Fitting a nanobody to ribosomal protein bS6

The surface covered by our binder lay where a loop and the start of a helix met a group of beta strands. It offered prolines, a leucine and a phenylalanine to pack against, exposed backbone for hydrogen bonds, and charged side chains around them. It belonged to the small ribosomal subunit protein bS6 from an Elusimicrobiota bacterium.

The target sequence was: MVQFESTFICSPQLPPEKIDEIVERVKKLLAQEKAEITLLQKIGLKKLAYPIKHQREGFYVYLEFSGPPETANLLANLFRVLDGVIRYLTVRAGKKSLSPKSSEEVKTDGQS

The starting binder, a nanobody of 112 residues, was: EVQLVESGGGLVQAGGSLRLSCVASGIIIDENTLAWYRQPPGNERDWVATIGQDATSYADSVKGRFTVSRDNAKNTLYLQMNSLEPEDTATYYCWDYQRKIWGQGTLVTVSS

Predicted structure:
Amino acid sequence: MVQFESTFICSPQLPPEKIDEIVERVKKLLAQEKAEITLLQKIGLKKLAYPIKHQREGFYVYLEFSGPPETANLLANLFRVLDGVIRYLTVRAGKKSLSPKSSEEVKTDGQS
Amino acid sequence: EVQLVESGGGLVQAGGSLRLSCVASGIIIDENTLAWYRQPPGNERDWVATIGQDATSYADSVKGRFTVSRDNAKNTLYLQMNSLEPEDTATYYCWDYQRKIWGQGTLVTVSS
Repeated sequence: MVQFESTFICSPQLPPEKIDEIVERVKKLLAQEKAEITLLQKIGLKKLAYPIKHQREGFYVYLEFSGPPETANLLANLFRVLDGVIRYLTVRAGKKSLSPKSSEEVKTDGQS
Repeated sequence: EVQLVESGGGLVQAGGSLRLSCVASGIIIDENTLAWYRQPPGNERDWVATIGQDATSYADSVKGRFTVSRDNAKNTLYLQMNSLEPEDTATYYCWDYQRKIWGQGTLVTVSS
């Protein structure tokens, strides 16, 4: 079991119900992979460091979970196909690493 | 009793202005993420604007014409609507993301 931190960002245009549906799909995936969510926070609207898909702001959701090492890649695959998720990053928690090991989002953030 | 109450709607000529208010009671909104949505007659609810602690975001159709703001001392969310067009005709709702509550709505009618 590995501890992870994940942040995903939703388009502000989404209906509020759609944001909750995305959160539920994330919960279902993590449950299917026998991962345990230890924290989930809807942080709210925040500025982006640079525009993504013509957006300068996004709705941030943060979670912490523990699960099998492969869980981060499965979560990234989900975020890639979810309409309305504009950015995501998942990293291992509790490590003093200078580079992310488990997130495709770092490469995606380079494209606006 | 937690509730959001919109006001300030009415009939206005195209090119005119209105200021909508959304007064919160039973909660304090000063760090919440809040939004304005609108529902044109016979259509789905559309996103208008969102305000977080340090950011605002607007639908493309209202950018430059509408301004979302809040007055924390009055526990009130505002929507200043300028250069109104008939396409802005809708019932306007406020939404609180943290509390997951909608207001009752206020009707705005823009005549040509």

Numbering ran sequentially along each chain, without an antibody scheme. Every complex was modelled, so structures and binding outcomes alike were predictions rather than measurements.

We began with K100S, in the binder's CDR3 loop. K100 formed a salt bridge with target D20, but also lay near the positive charge of target K42. When we introduced K100S, what we saw was tighter predicted binding. The serine hydrogen-bonded to both residues, and binder Y97 and Q98 gained hydrogen bonds to target K42 and I43, respectively. Relief from charge repulsion probably outweighed the lost salt bridge. We carried K100S forward.

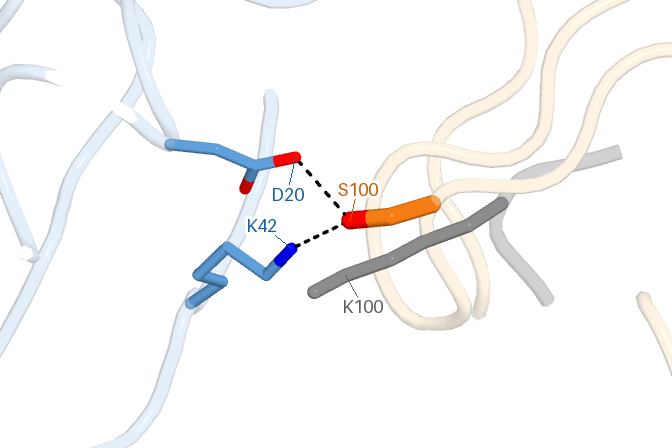
K100S beside target D20 and K42, with the old side chain gray, the new one orange and target residues blue. Only one of the repeated predictions is pictured each time, with dashes for its possible hydrogen bonds; the text counts only contacts that most of the models share.

In CDR2, the replacement A55F changed an alanine that rested against target L45 and K46. With A55F, affinity for the target was expected to fall sharply. The mutant could not be placed reliably on the target, so there were no new contacts to inspect. Perhaps the ring needed more room than the site allowed.

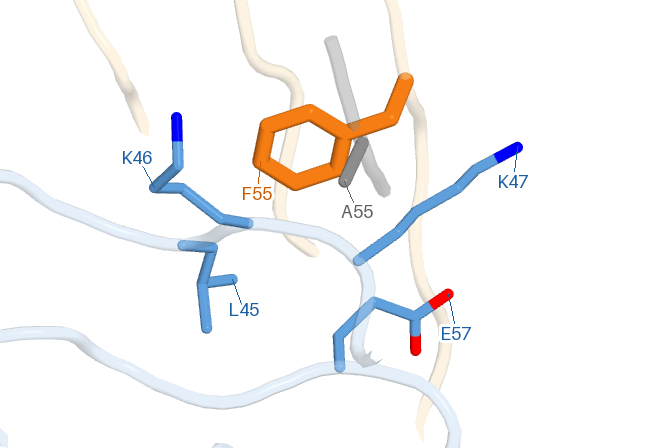
A55F among target L45, K46, K47 and E57.

A55P exchanged the same alanine, against target L45 and K46, for proline. It greatly weakened predicted binding, and no dependable complex emerged. Proline adds bulk, restricts the backbone and removes its amide hydrogen, any of which might have disturbed the loop.

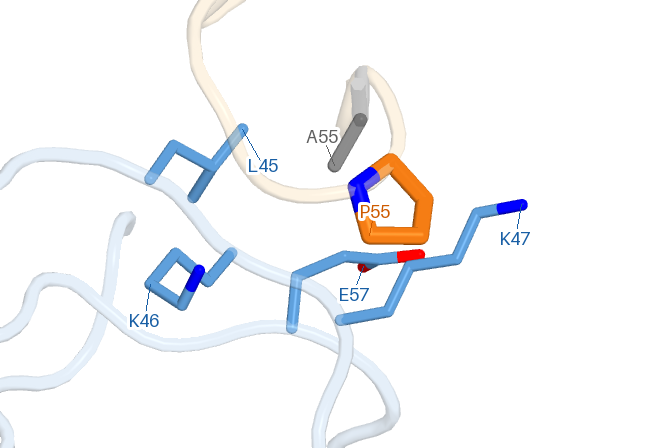
A55P laid onto the earlier design's pose, with target L45, K46, K47 and E57.

Back in CDR3, Q98E replaced a glutamine that hydrogen-bonded to the backbone of target K42 and I43. Within the binder, this change hardly altered predicted affinity. The glutamate only grazed K42. It could not donate hydrogen bonds as the amide had, though attraction to the lysine may have compensated. We kept Q98.

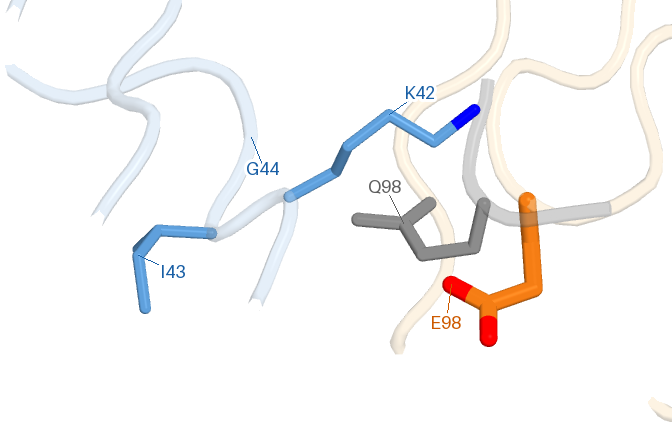
Q98E alongside target K42, I43 and G44.

T56R put arginine in place of a CDR2 threonine that only brushed target L45 and E57. On introducing it, we saw roughly steady binding in the prediction. The arginine scarcely reached L45. Elsewhere, binder Y37 gained a hydrogen bond to target E17 and binder W47 met target P15 and P16, while binder S100 lost its bond to target K42 and binder W102 left P16. These shifts may have balanced out, and T56 stayed.

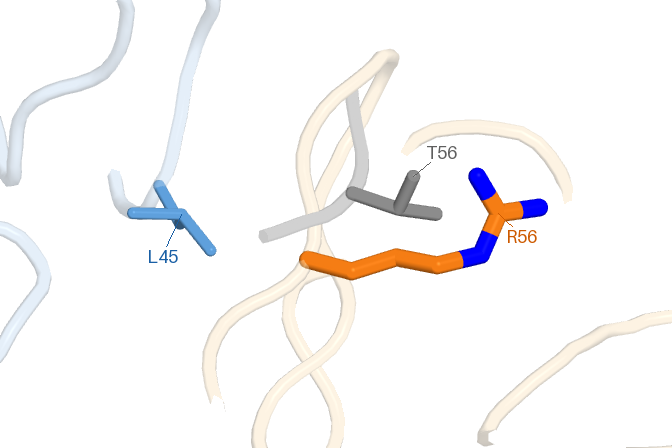
T56R near target L45.

The next mutant combined D54E and S100M. Binder D54 lightly touched target L45, K46 and K47, while binder S100 hydrogen-bonded to target D20 and K42. With this pair, affinity was predicted to drop steeply, and the model gave no trustworthy placement. Methionine would be a poor substitute for serine's hydroxyl, but the effects of the two replacements could not be separated.

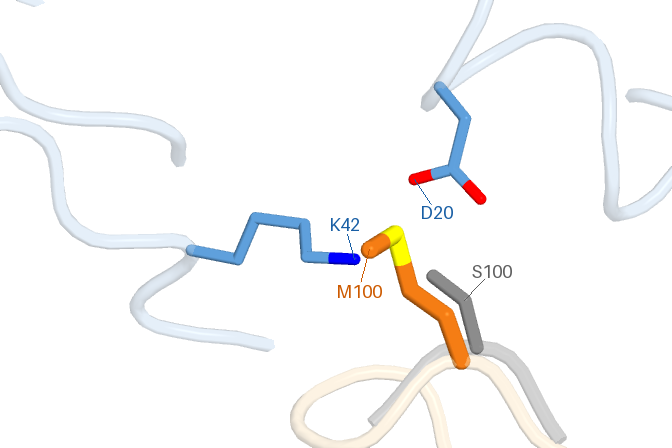
S100M laid onto the earlier design's pose, with target D20 and K42.

S100V changed only that serine, the partner of target D20 and K42. It severely weakened computed binding and left the binder's position uncertain. A branched, nonpolar side chain probably sat badly between charged groups to which it could offer no hydrogen bond.

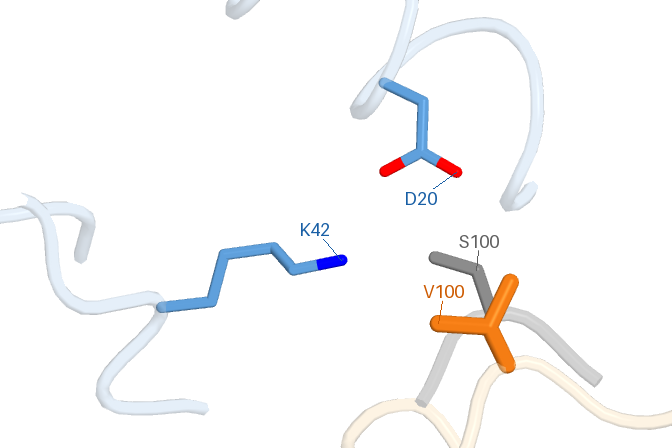
S100V next to target D20 and K42.

A55H brought a polar ring to the alanine's place against target L45 and K46. This change in the binder greatly decreased its predicted affinity, and no convincing arrangement was found. Since polar and nonpolar rings fared alike, size seemed the likelier problem.

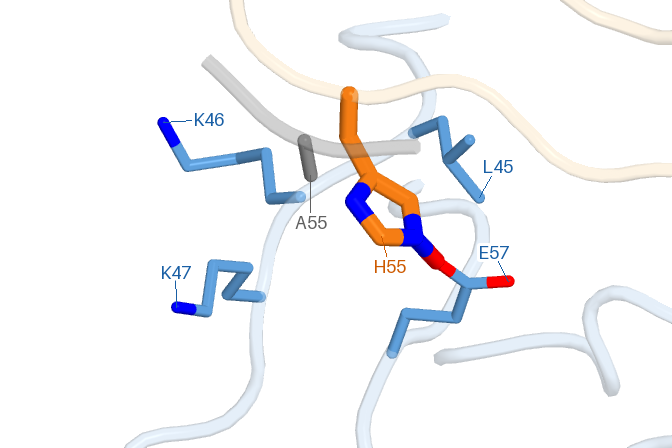
A55H with target L45, K46, K47 and E57.

I51R replaced a CDR2 isoleucine that had only glancing contact with target L45. When we introduced it, the modelled binding became tighter. The arginine itself made no consistent contact with the target. Binder Y37 moved from target P16 to pack against and hydrogen-bond with target E17, and binder W47 gained target P15. Binder S100 lost its bond to target K42, and binder W102 lost P16. The benefit was presumably indirect, but T56R had produced similar shifts without a gain, so the contacts did not explain it. The best design so far now carried I51R and K100S.

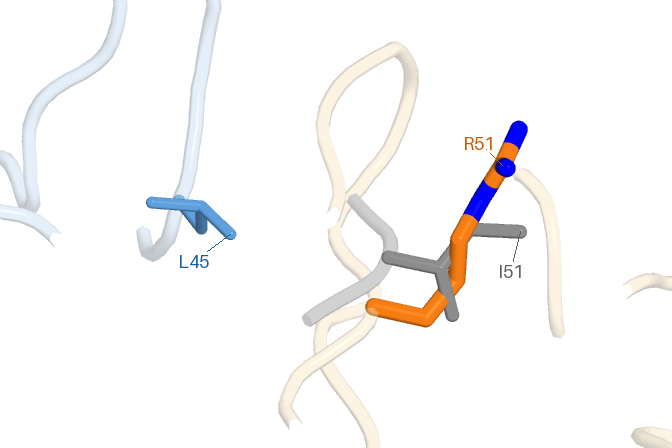
I51R near target L45.

On that background came T50Y with D54E. Binder T50 lay against target L45 and F59, and binder D54 now leaned on target K47 and hydrogen-bonded to its backbone. With both replacements, affinity was expected to decrease greatly. No reliable complex was obtained. The tyrosine might have crowded the interface, or the longer glutamate might have overshot its partner, but neither was tested alone.

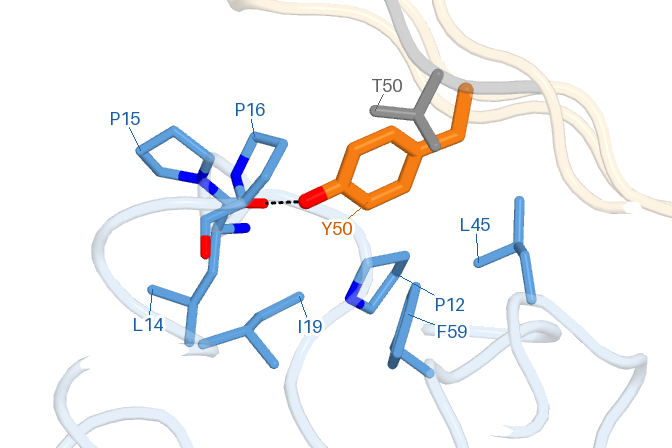
T50Y amid target P12, L14, P15, P16, I19, L45 and F59.

A55Q gave a flexible amide to the position where alanine now contacted target L45, K46 and E57. It weakened predicted binding. The new glutamine hydrogen-bonded to the target's own Q55 and to the backbone of target R56 and E57. Despite further gains elsewhere, binder Q53 lost its backbone pairing with target L45, binder T50 also left L45, and binder W47 left target Q13. The longer side chain seemed to find its partners at the cost of unseating the loop.

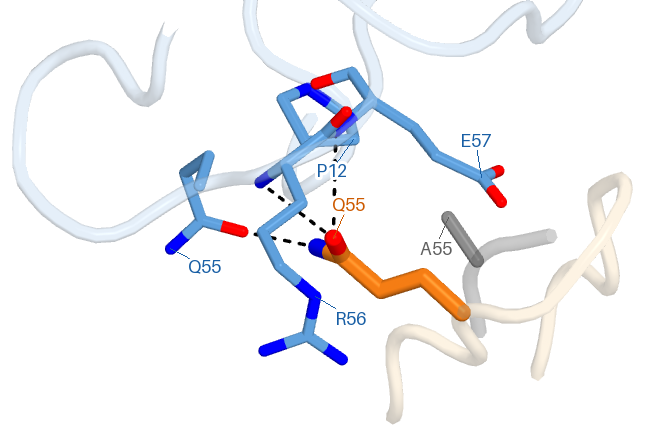
A55Q with target P12, Q55, R56 and E57, the old binder laid onto the new pose.

Y97R replaced a CDR3 tyrosine that nestled among target P16, I19, K42, G44 and F59, its backbone hydrogen-bonded to K42. Within the binder, the change cut predicted affinity sharply, leaving no credible binding geometry. Arginine probably failed to cover this largely nonpolar patch as the ring had, and it would also have brought positive charge near K42.

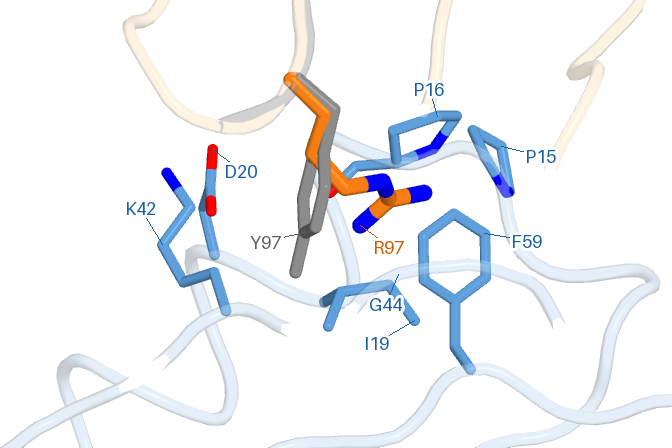
Y97R laid onto the earlier design's pose, with target P15, P16, I19, D20, K42, G44 and F59.

D54E was then paired with T56A. Binder D54 held the backbone of target K47, whereas binder T56 just skimmed target L45. When we introduced the pair, we saw much looser predicted binding. The glutamate hardly reached K47, and the alanine had no lasting contact. Binder Q53 and Q98 also lost hydrogen bonds to the backbone of target L45 and K42, respectively. Every mutant containing D54E had fared badly, which cast suspicion on its extra length, though it always had a companion replacement.

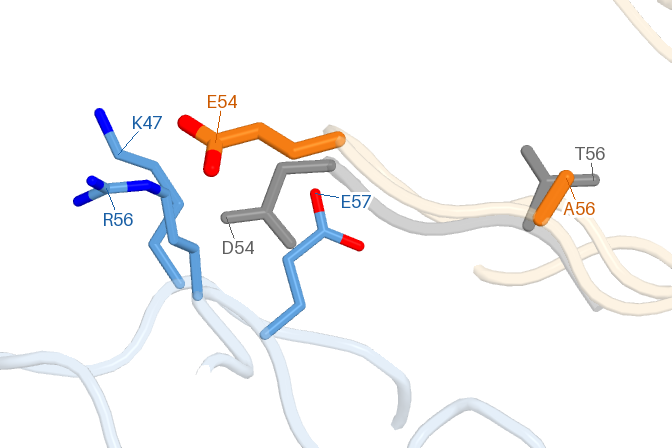
D54E and T56A with target K47, R56 and E57, the old binder laid onto the new pose.

G52L added a side chain at a CDR2 glycine that made only faint contact with target L45. With leucine there, affinity was predicted to fall a long way, and the binder found no well-defined position. The glycine directly preceded the residue that paired with the backbone of L45, so its small size or flexibility may have permitted that close approach.

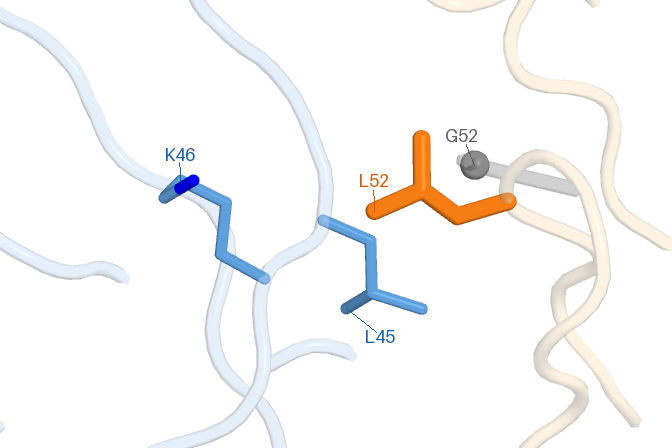
G52L beside target L45 and K46.

T50F, on its own, replaced the threonine resting on target L45 and F59. It greatly weakened modelled binding. The ring did pack against target P16 and F59, and binder Y37 regained P16. However, binder Y97 lost P16, binder W47 lost target Q13, and the backbone bond between binder Q53 and target L45 disappeared. The ring probably acted as a wedge, displacing its neighbours.

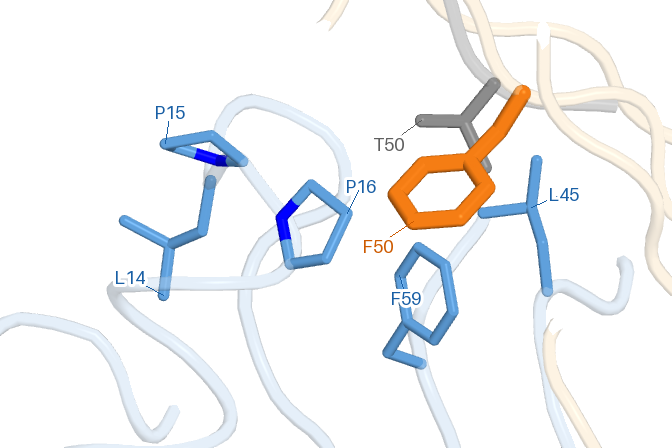
T50F among target L14, P15, P16, L45 and F59.

Q53E and Y97W came together. Binder Q53 paired through its backbone with target L45, and binder Y97 covered target P16, I19, K42, G44 and F59. Within the binder, these changes increased predicted affinity. E53 preserved the backbone pairing. W97 retained the tyrosine's contacts and added hydrogen bonding to target D20 and the backbone of P16. Binder T50 gained packing against P16 and binder Q98 against K42, while binder T33 lost F59. An indole, with its broad face and NH donor, plausibly suited a nonpolar patch with a polar rim, though the glutamate might also have helped near the target's lysines. Neither could take sole credit, and both entered the best design so far.

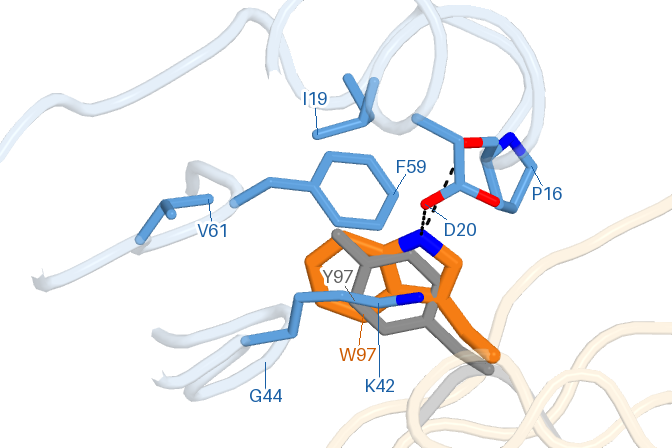
Y97W surrounded by target P16, I19, D20, K42, G44, F59 and V61.

The next mutant joined T50V with G52K. Binder T50 now touched target P16, L45 and F59, and binder G52 still grazed L45. With these replacements, affinity was expected to decrease steeply, and the complex could not be modelled with confidence. Lysine at the glycine position might have been enough to cause this, so the effect of valine remained unknown.

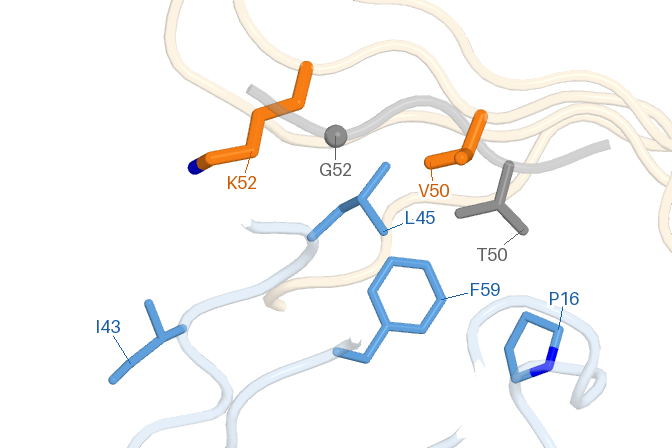
T50V and G52K with target P16, I43, L45 and F59.

G52E placed an acid at the same glycine, on the edge of target L45. It weakened predicted binding by a wide margin and yielded no reliable placement. Any attraction to nearby target K46 apparently could not offset the cost of a side chain here.

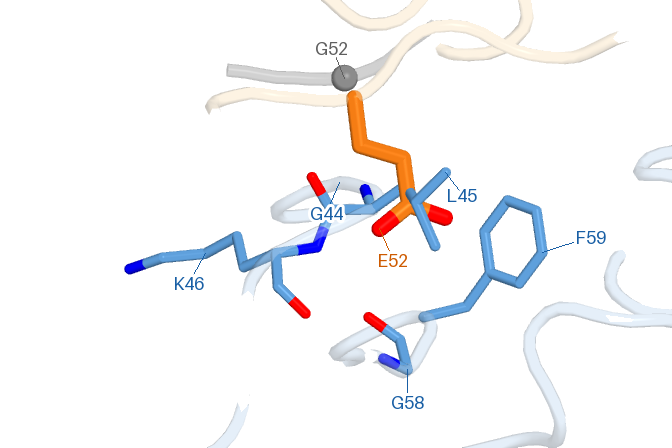
G52E laid onto the earlier design's pose, with target G44, L45, K46, G58 and F59.

G52I put a branched hydrocarbon where the glycine had brushed target L45. This change in the binder greatly decreased its computed affinity, again without a settled complex. Charged and nonpolar replacements had behaved alike, suggesting a need for glycine's size or backbone freedom.

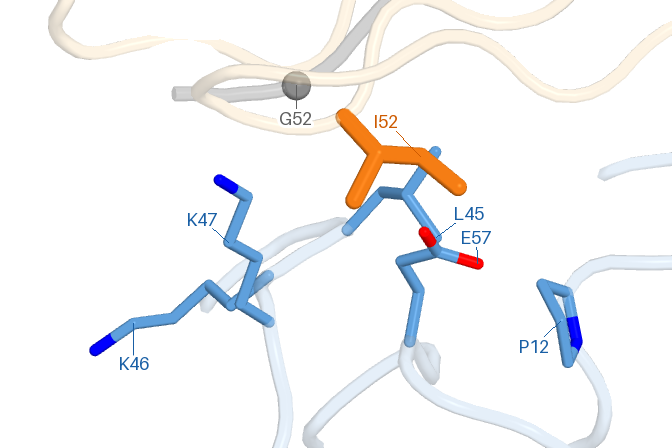
G52I with target P12, L45, K46, K47 and E57.

The best design overall carried I51R, Q53E, Y97W and K100S. It was predicted to bind far better than the starting nanobody, and its interface was modelled with confidence.

Its sequence was: EVQLVESGGGLVQAGGSLRLSCVASGIIIDENTLAWYRQPPGNERDWVATRGEDATSYADSVKGRFTVSRDNAKNTLYLQMNSLEPEDTATYYCWDWQRSIWGQGTLVTVSS

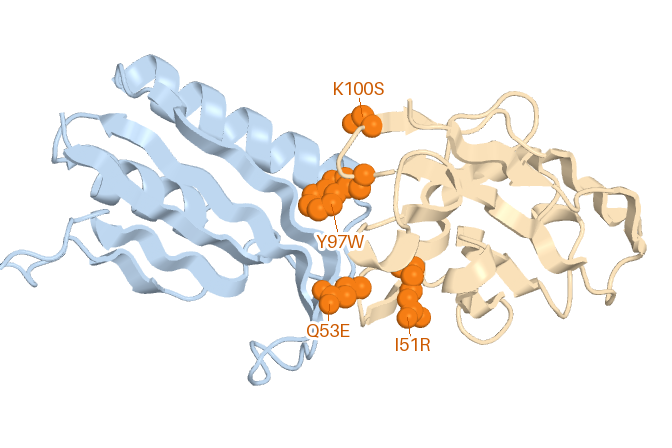
The whole final complex, with the target pale blue, the binder pale orange and side chains that differ from the start as orange spheres.

So what did this target want from a binder? In CDR3, the predictions favored a large aromatic residue at position 97, over target P16, I19 and F59, with tryptophan doing best in the company of binder E53. At binder position 100, beside target D20 and K42, they favored small, polar serine over lysine or valine. Binder Q98 bonded to the target backbone, though glutamate served about as well.

In CDR2, they favored compact residues that let the backbone at position 53 pair with target L45: threonine at 50, glycine at 52, alanine at 55 and, less certainly, aspartate at 54. Arginine at 51 was preferred for reasons that remained unclear. Around these positions, binder Y37, W47 and W95 enclosed target P16, while binder T33, S57 and K63 hydrogen-bonded to target L45, P12 and Q13, respectively, though none of these was varied.

The predictions argued against a ring at binder position 50, a side chain at 52, anything larger than alanine at 55, and positive charge at 97 or 100. Wherever a mutant gave up the backbone pairing with target L45, its predicted binding was weaker, even when it gained other contacts.